The starting design was a nanobody directed at an OmpR/PhoB-type domain-containing protein from Alphaproteobacteria.

Target sequence: MLQRTAFFLLGVLLERPTRVYSREQLLDRVWGHDSYVEERTVDVHIRRLRKELNGNDSQNLIRTVRGGGYSLDENT

Starting nanobody: QVQLQESGGGLVQPGGSLRLSCAASGDTSSISLVGWYRQSPGKQRELVATISSLGTTAHVYSVKGRFTISRENAKNAWYLQMNSLKPEDTGVYYCHALIRNSPDSWGQGTQVTVSS

A model of the two together, with the target as the first chain:
Amino acid sequence: MLQRTAFFLLGVLLERPTRVYSREQLLDRVWGHDSYVEERTVDVHIRRLRKELNGNDSQNLIRTVRGGGYSLDENT
Amino acid sequence: QVQLQESGGGLVQPGGSLRLSCAASGDTSSISLVGWYRQSPGKQRELVATISSLGTTAHVYSVKGRFTISRENAKNAWYLQMNSLKPEDTGVYYCHALIRNSPDSWGQGTQVTVSS
């Protein structure tokens, strides 16, 4: 079961499918500008979201972009 | 609070169609994200399709082109149109809503069985 924060993260990615969101952008959108949450927390929630979204599927809905962040996969 | 009730499940032959409905009661204006999930016996619950409050959708690869998530204009109901059903689509289908300032809401599920 996904936690509430992971669902918010999914909602942000859905606003602009295929747009790459930096970890900072995701942190700001999901936890807010004044949060003391570190950027690596984004990676933890992305990992959780991938586990729930993919199940046993070999396709990933969320793409990691080296140096850039995360986006929904174009093939969704 | 928001409460969800799924309906429309049933037994259908391979290649058939079903339309699932998710009816919401309560403060539905606070719903920001809705999704359909399914759980097959012995497996984890998995996302099938999701729709944002802006109407943007995403479908997992295994159902793309066969299933379509949609929303009623009044924002009180969501649908999953399931076409070209396969035995592997068998499972319990759940509606999920992400709600501002409230815990997430899940329906009780509706059984979909695809069998010849």

Residues are numbered sequentially along each chain, without an antibody numbering scheme. All structures and effects on binding described here were computed, and none was measured in a laboratory.

The nanobody sat against a largely helical face of the target. Its framework Y37 and CDR3 residues H96 and L98 gathered around target F7, with L98 also reaching target F8. L33 in CDR1 covered target L10 and G11, while CDR2 residues T50 and T56 met target L14 and P17, respectively. Framework L47 lay against target L53. Target R4 formed a salt bridge with binder D104 and hydrogen bonds with the backbone of binder I99 and S102.

## Design 1: L33→R/L98→K

With L33→R/L98→K, predicted binding was reduced. The model could no longer place the nanobody with confidence. Both leucines had covered nonpolar target surface, where a charge is probably costly to bury, though the pair cannot show which swap mattered more.

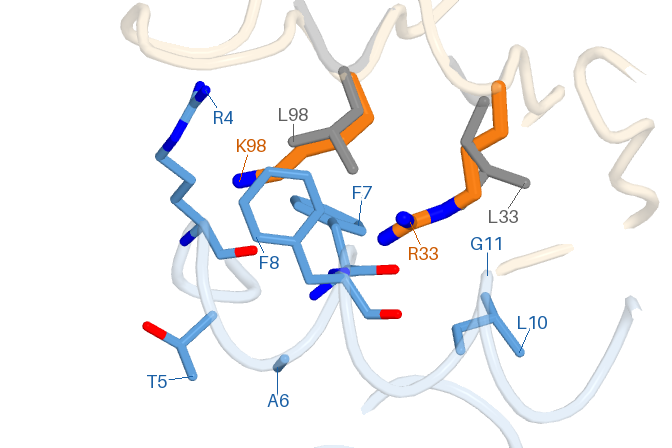
L33→R/L98→K laid onto the earlier pose near target F7, F8, L10 and G11, with old side chains gray, new ones orange and target residues blue. Throughout, dashed lines are the polar contacts of just the one model drawn; the discussion ignores those that don't recur across predictions.

## Design 2: T56→N/A58→M

The CDR2 swaps T56→N/A58→M were expected to enhance affinity. N56 kept the contact with target P17, added packing on target L14 and hydrogen-bonded to the backbone of target L14 and E15. Where alanine had only grazed the surface, M58 reached target L10, L72 and T76. Binder Y61 also gained contacts with target L61 and D73.

An amide suits exposed backbone, and a flexible methionine can fill a nonpolar gap, so either swap may have helped. Both were carried forward.

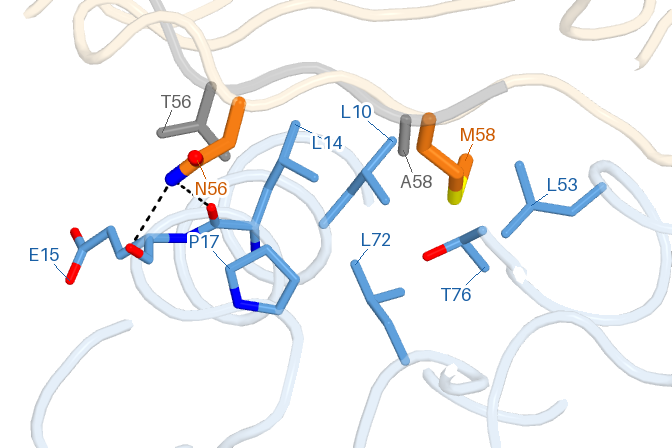
T56→N/A58→M with target L10, L14, E15, P17, L72 and T76.

## Design 3: T50→F

The predicted effect of T50→F in CDR2 was negative. The threonine had by now only brushed target L10 and L14, whereas the ring packed against target F7 and L10. Other contacts shifted: binder L47 and R100 gained packing, but W106 left target F7 and Y61 lost its hydrogen bond to target D73. The added bulk may have displaced useful neighbors.

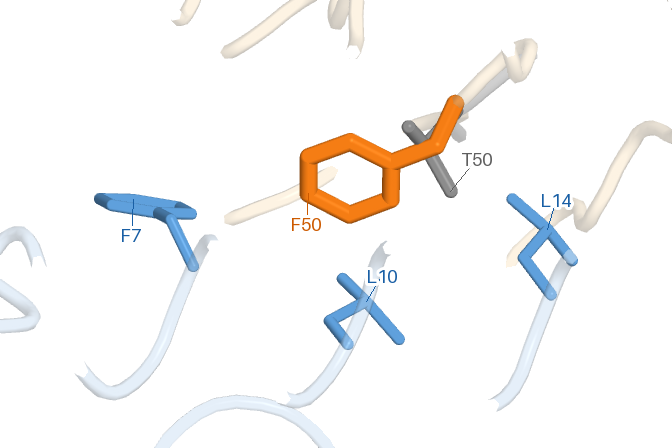
T50→F with target F7, L10 and L14.

## Design 4: P103→D/D104→Y

The CDR3 variant P103→D/D104→Y was predicted to bind worse. Y104 made only slight contact with target R4 in place of the salt bridge, and D103 found no lasting partner. Binder I99 lost its backbone hydrogen bond to that arginine, and S52 and W106 lost packing. Moving the negative charge one position apparently did not preserve its role, although removing the proline may also have altered the loop.

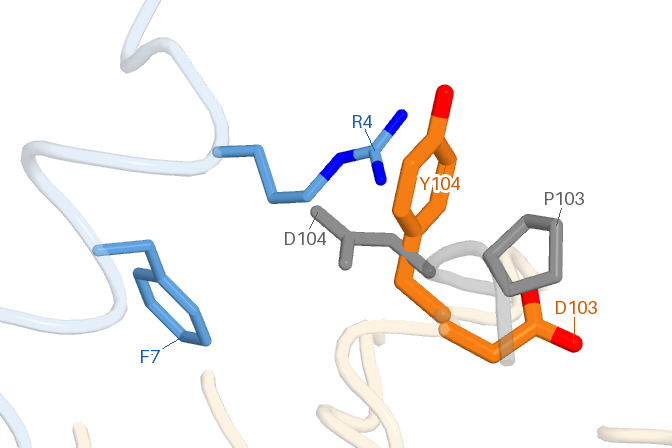
P103→D/D104→Y with target R4 and F7.

## Design 5: L33→V

L33→V was expected to reduce affinity. Leucine had packed on target L10 and G11, but valine scarcely reached G11. Glycine leaves a hollow on a helix surface, and the shorter side chain probably could not fill it. Being hydrophobic was not enough at this position.

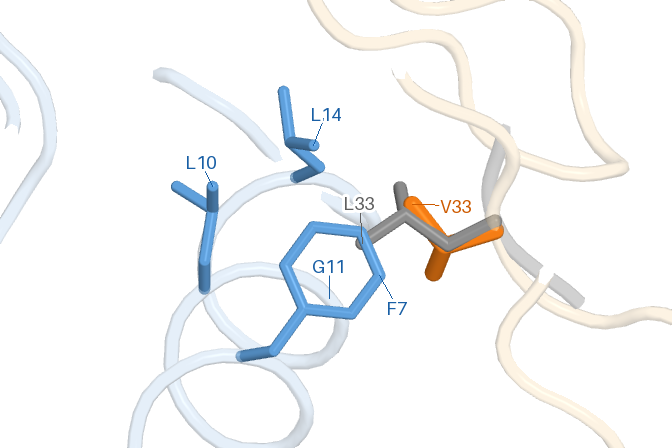
L33→V with target F7, L10, G11 and L14.

## Design 6: N56→W

Predicted binding was sharply reduced by N56→W, and no reliable binding arrangement emerged. Asparagine had bonded to the backbone of target L14 and E15 beside P17. A large indole probably could neither fit there nor reproduce those bonds.

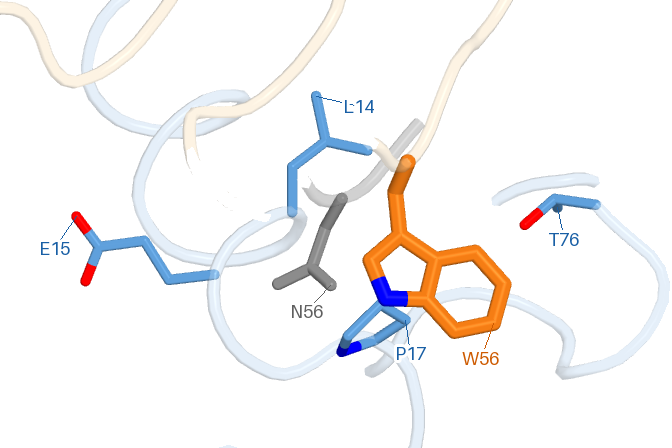
N56→W with target L14, E15 and P17.

## Design 7: L33→R/P103→N

L33→R/P103→N had a strongly negative predicted effect. The placement of the nanobody again became uncertain. Binder P103 had made little contact with target R4, so the likelier cause was arginine facing the nonpolar patch at target L10 and G11. A change in CDR3 shape could not be excluded.

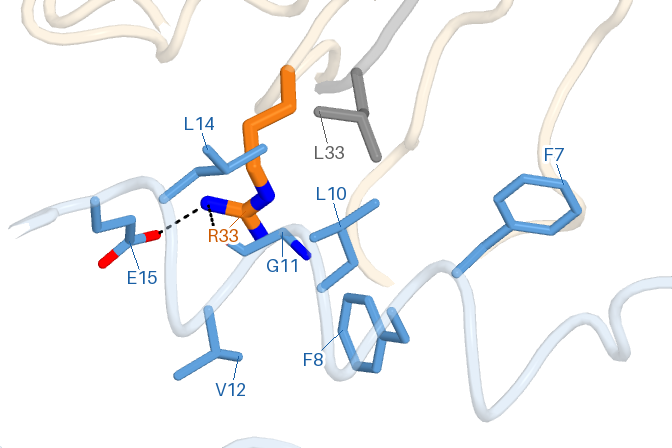
L33→R with target F7, L10, G11 and L14.

## Design 8: L33→N/N56→L

The variant L33→N/N56→L was predicted to bind far worse. It yielded no dependable model of the complex. The swaps put a polar group against target L10 and G11, and a side chain unable to hydrogen-bond against the backbone of target L14 and E15. Either mismatch could have been responsible.

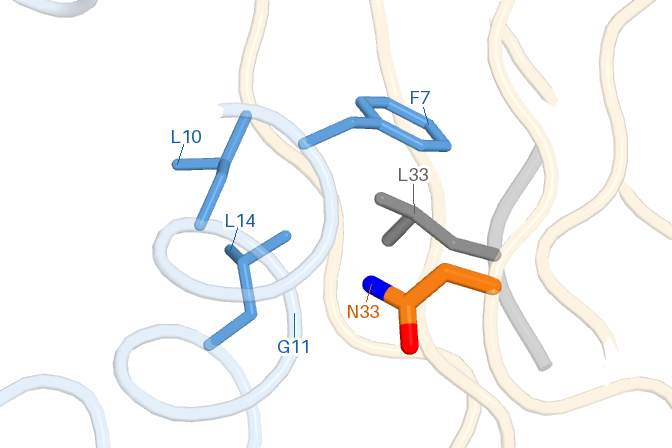
L33→N with target F7, L10, G11 and L14.

## Design 9: S32→L/S52→G

Predicted binding was improved by S32→L/S52→G. In CDR1, S32 had lacked a steady partner, whereas L32 packed on target F8. In CDR2, glycine gave up most of the serine's contact with target L14. Binder L33 also gained packing on target F7.

Covering more aromatic surface is a plausible source of the gain, but glycine may have helped CDR2 settle. The pair was kept in the new best design so far.

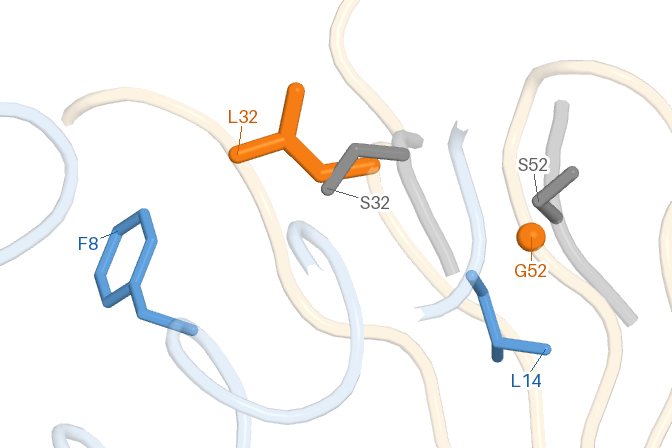
S32→L/S52→G with target F8 and L14.

## Design 10: H96→M

H96→M left predicted binding essentially unchanged. Methionine packed on target F7 as histidine had, suggesting that a ring was not required. Elsewhere gains offset losses: binder T50 met target F7 as Y37 left it, Q44 bonded to the backbone of target M1, L47 left target L53, and M58 traded target L10 for L14. The swap was not retained.

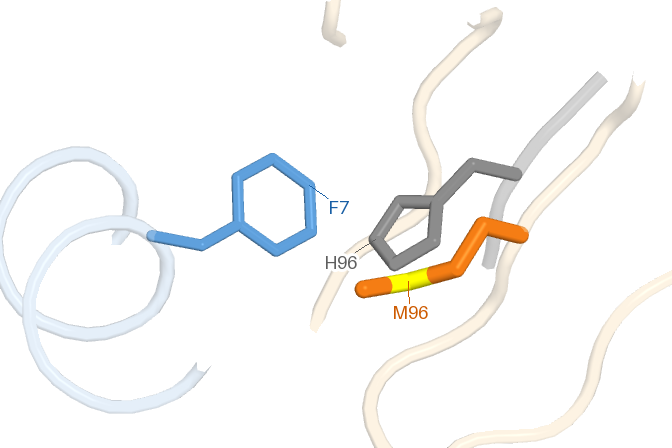
H96→M with target F7.

## Design 11: N56→I/H96→V

N56→I/H96→V was expected to reduce affinity greatly. The prediction settled on no convincing complex. Isoleucine could not make the asparagine's bonds to the target backbone, and valine may have been too short for target F7. The result echoed the other bulky nonpolar swaps at position 56, without isolating that position.

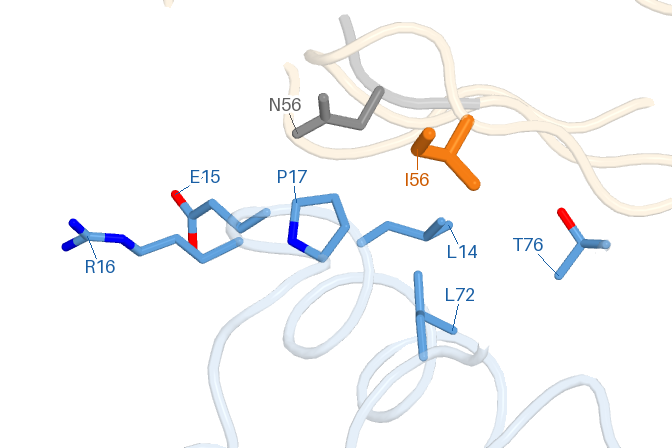
N56→I with target L14, E15 and P17.

## Design 12: L33→F/L98→D

For L33→F/L98→D, the predicted effect was strongly negative. The nanobody could not be positioned reliably. Binder L33 had packed on target F7, and L98 on target R4, F7 and F8. Aspartate might seem a partner for the arginine, but it also placed a charge against aromatic rings. Phenylalanine may additionally have crowded position 33.

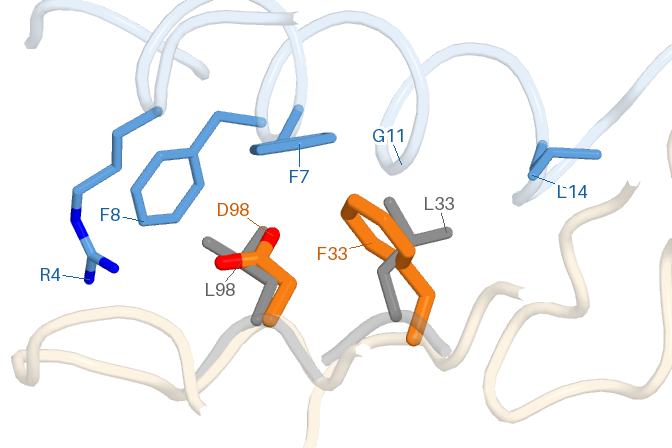
L33→F/L98→D laid onto the earlier pose near target R4, F7, F8 and G11.

## Design 13: N101→M

With N101→M in CDR3, predicted binding stayed about the same. Both side chains merely skimmed target R4, so this position seemed to contribute little. The best design so far kept its asparagine.

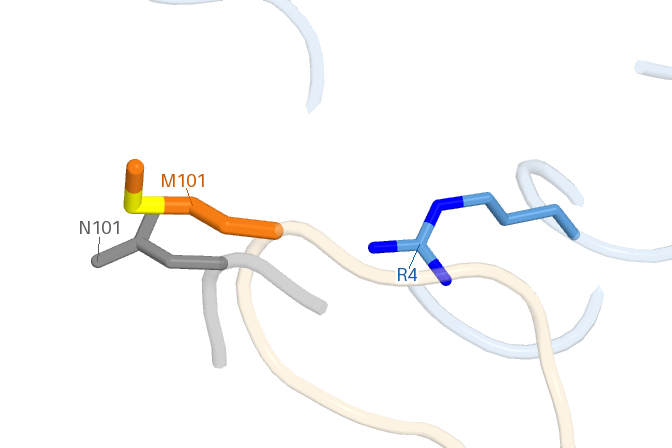
N101→M with target R4.

## Design 14: L33→M/T57→Q

L33→M/T57→Q was predicted to bind worse. M33 touched target L10 and G11 as well as F7, the leucine's partner. In CDR2, Q57 stayed at the fringe of target L14 and lost the threonine's slight contact with target T76, from which binder M58 also withdrew. That loss, or the cost of ordering a flexible methionine, may have outweighed the broader packing.

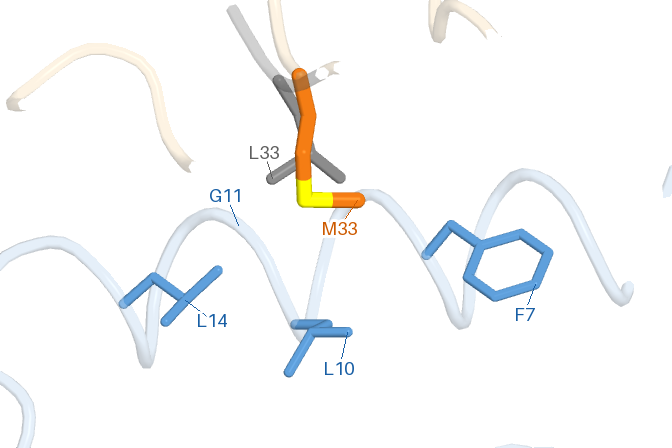
L33→M with target F7, L10, G11 and L14.

## Design 15: I99→P

The CDR3 swap I99→P was expected to enhance affinity. The backbone hydrogen bond to target R4 survived, as proline retains its carbonyl, and binder R100 added another. Binder Y37 packed on target L53, and L47 formed a backbone-to-backbone hydrogen bond with it. Binder N56 lost packing on target L14, and M58 on target L10 and L53.

Proline probably stiffened the loop in a shape suited to the arginine. The swap was carried forward.

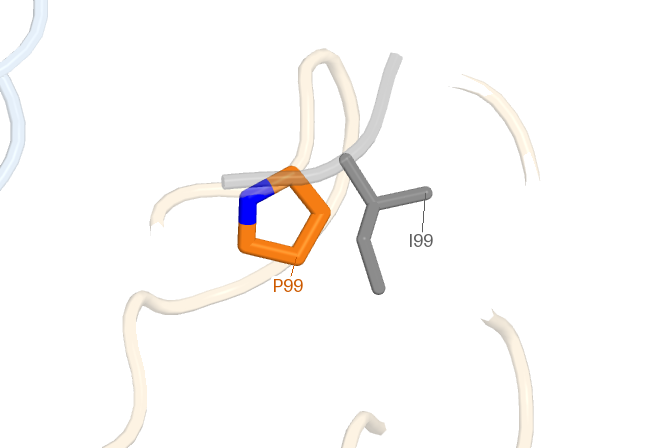
I99→P, with no target residue close enough to be drawn.

## Design 16: L98→R/P103→Q

Predicted binding was greatly reduced by L98→R/P103→Q. R98 lost the leucine's packing on target F7 and F8 and brought a positive charge close to target R4. Q103, like the proline, hardly met that arginine. Although binder M58 regained contacts, Y37 and L47 lost those just made with target L53, and N56 lost its bond to target E15. Charge repulsion and uncovered aromatic surface are the likeliest explanation, though Q103 may have contributed.

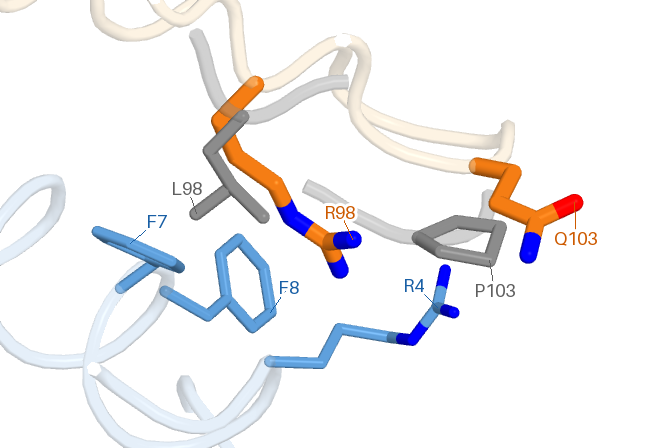
L98→R/P103→Q with target R4, F7 and F8.

## What the target favors

Design 15 was the best overall, carrying S32→L/S52→G/T56→N/A58→M/I99→P. It was predicted to bind far better than the starting nanobody, with a confidently modelled interface.

Final nanobody: QVQLQESGGGLVQPGGSLRLSCAASGDTSSILLVGWYRQSPGKQRELVATIGSLGNTMHVYSVKGRFTISRENAKNAWYLQMNSLKPEDTGVYYCHALPRNSPDSWGQGTQVTVSS

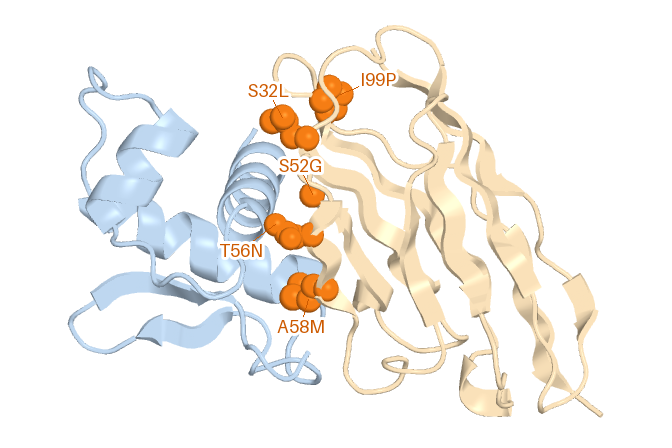
The final complex, with the target pale blue, the nanobody pale orange and side chains that differ from the start as orange spheres.

The predictions favor nonpolar cover over target F7, F8 and L10, supplied by leucines at binder positions 32, 33 and 98, with H96 and W106 alongside. Methionine served about equally well at 96. At the polar edge near target L14 and E15, they favor asparagine at 56 bonding to the backbone, accompanied by methionine at 58 against target L72 and T76.

Target R4 appears best served by the CDR3 backbone at 99, 100 and 102, with proline at 99. Keeping P103 and D104 was also favored, although the D104 salt bridge was not among the final contacts. The framework completed the interface, with Y37 and L47 on target L53, R45 paired with target E52, and V60, Y61 and K64 on the target's loops.

The predictions argue against charge at binder positions 33 and 98, a shorter or polar residue at 33, an aromatic ring at 50 and bulky hydrophobic residues at 56. Of these, only valine at 33, phenylalanine at 50 and tryptophan at 56 were tested alone, so the rest remain inferences from paired swaps.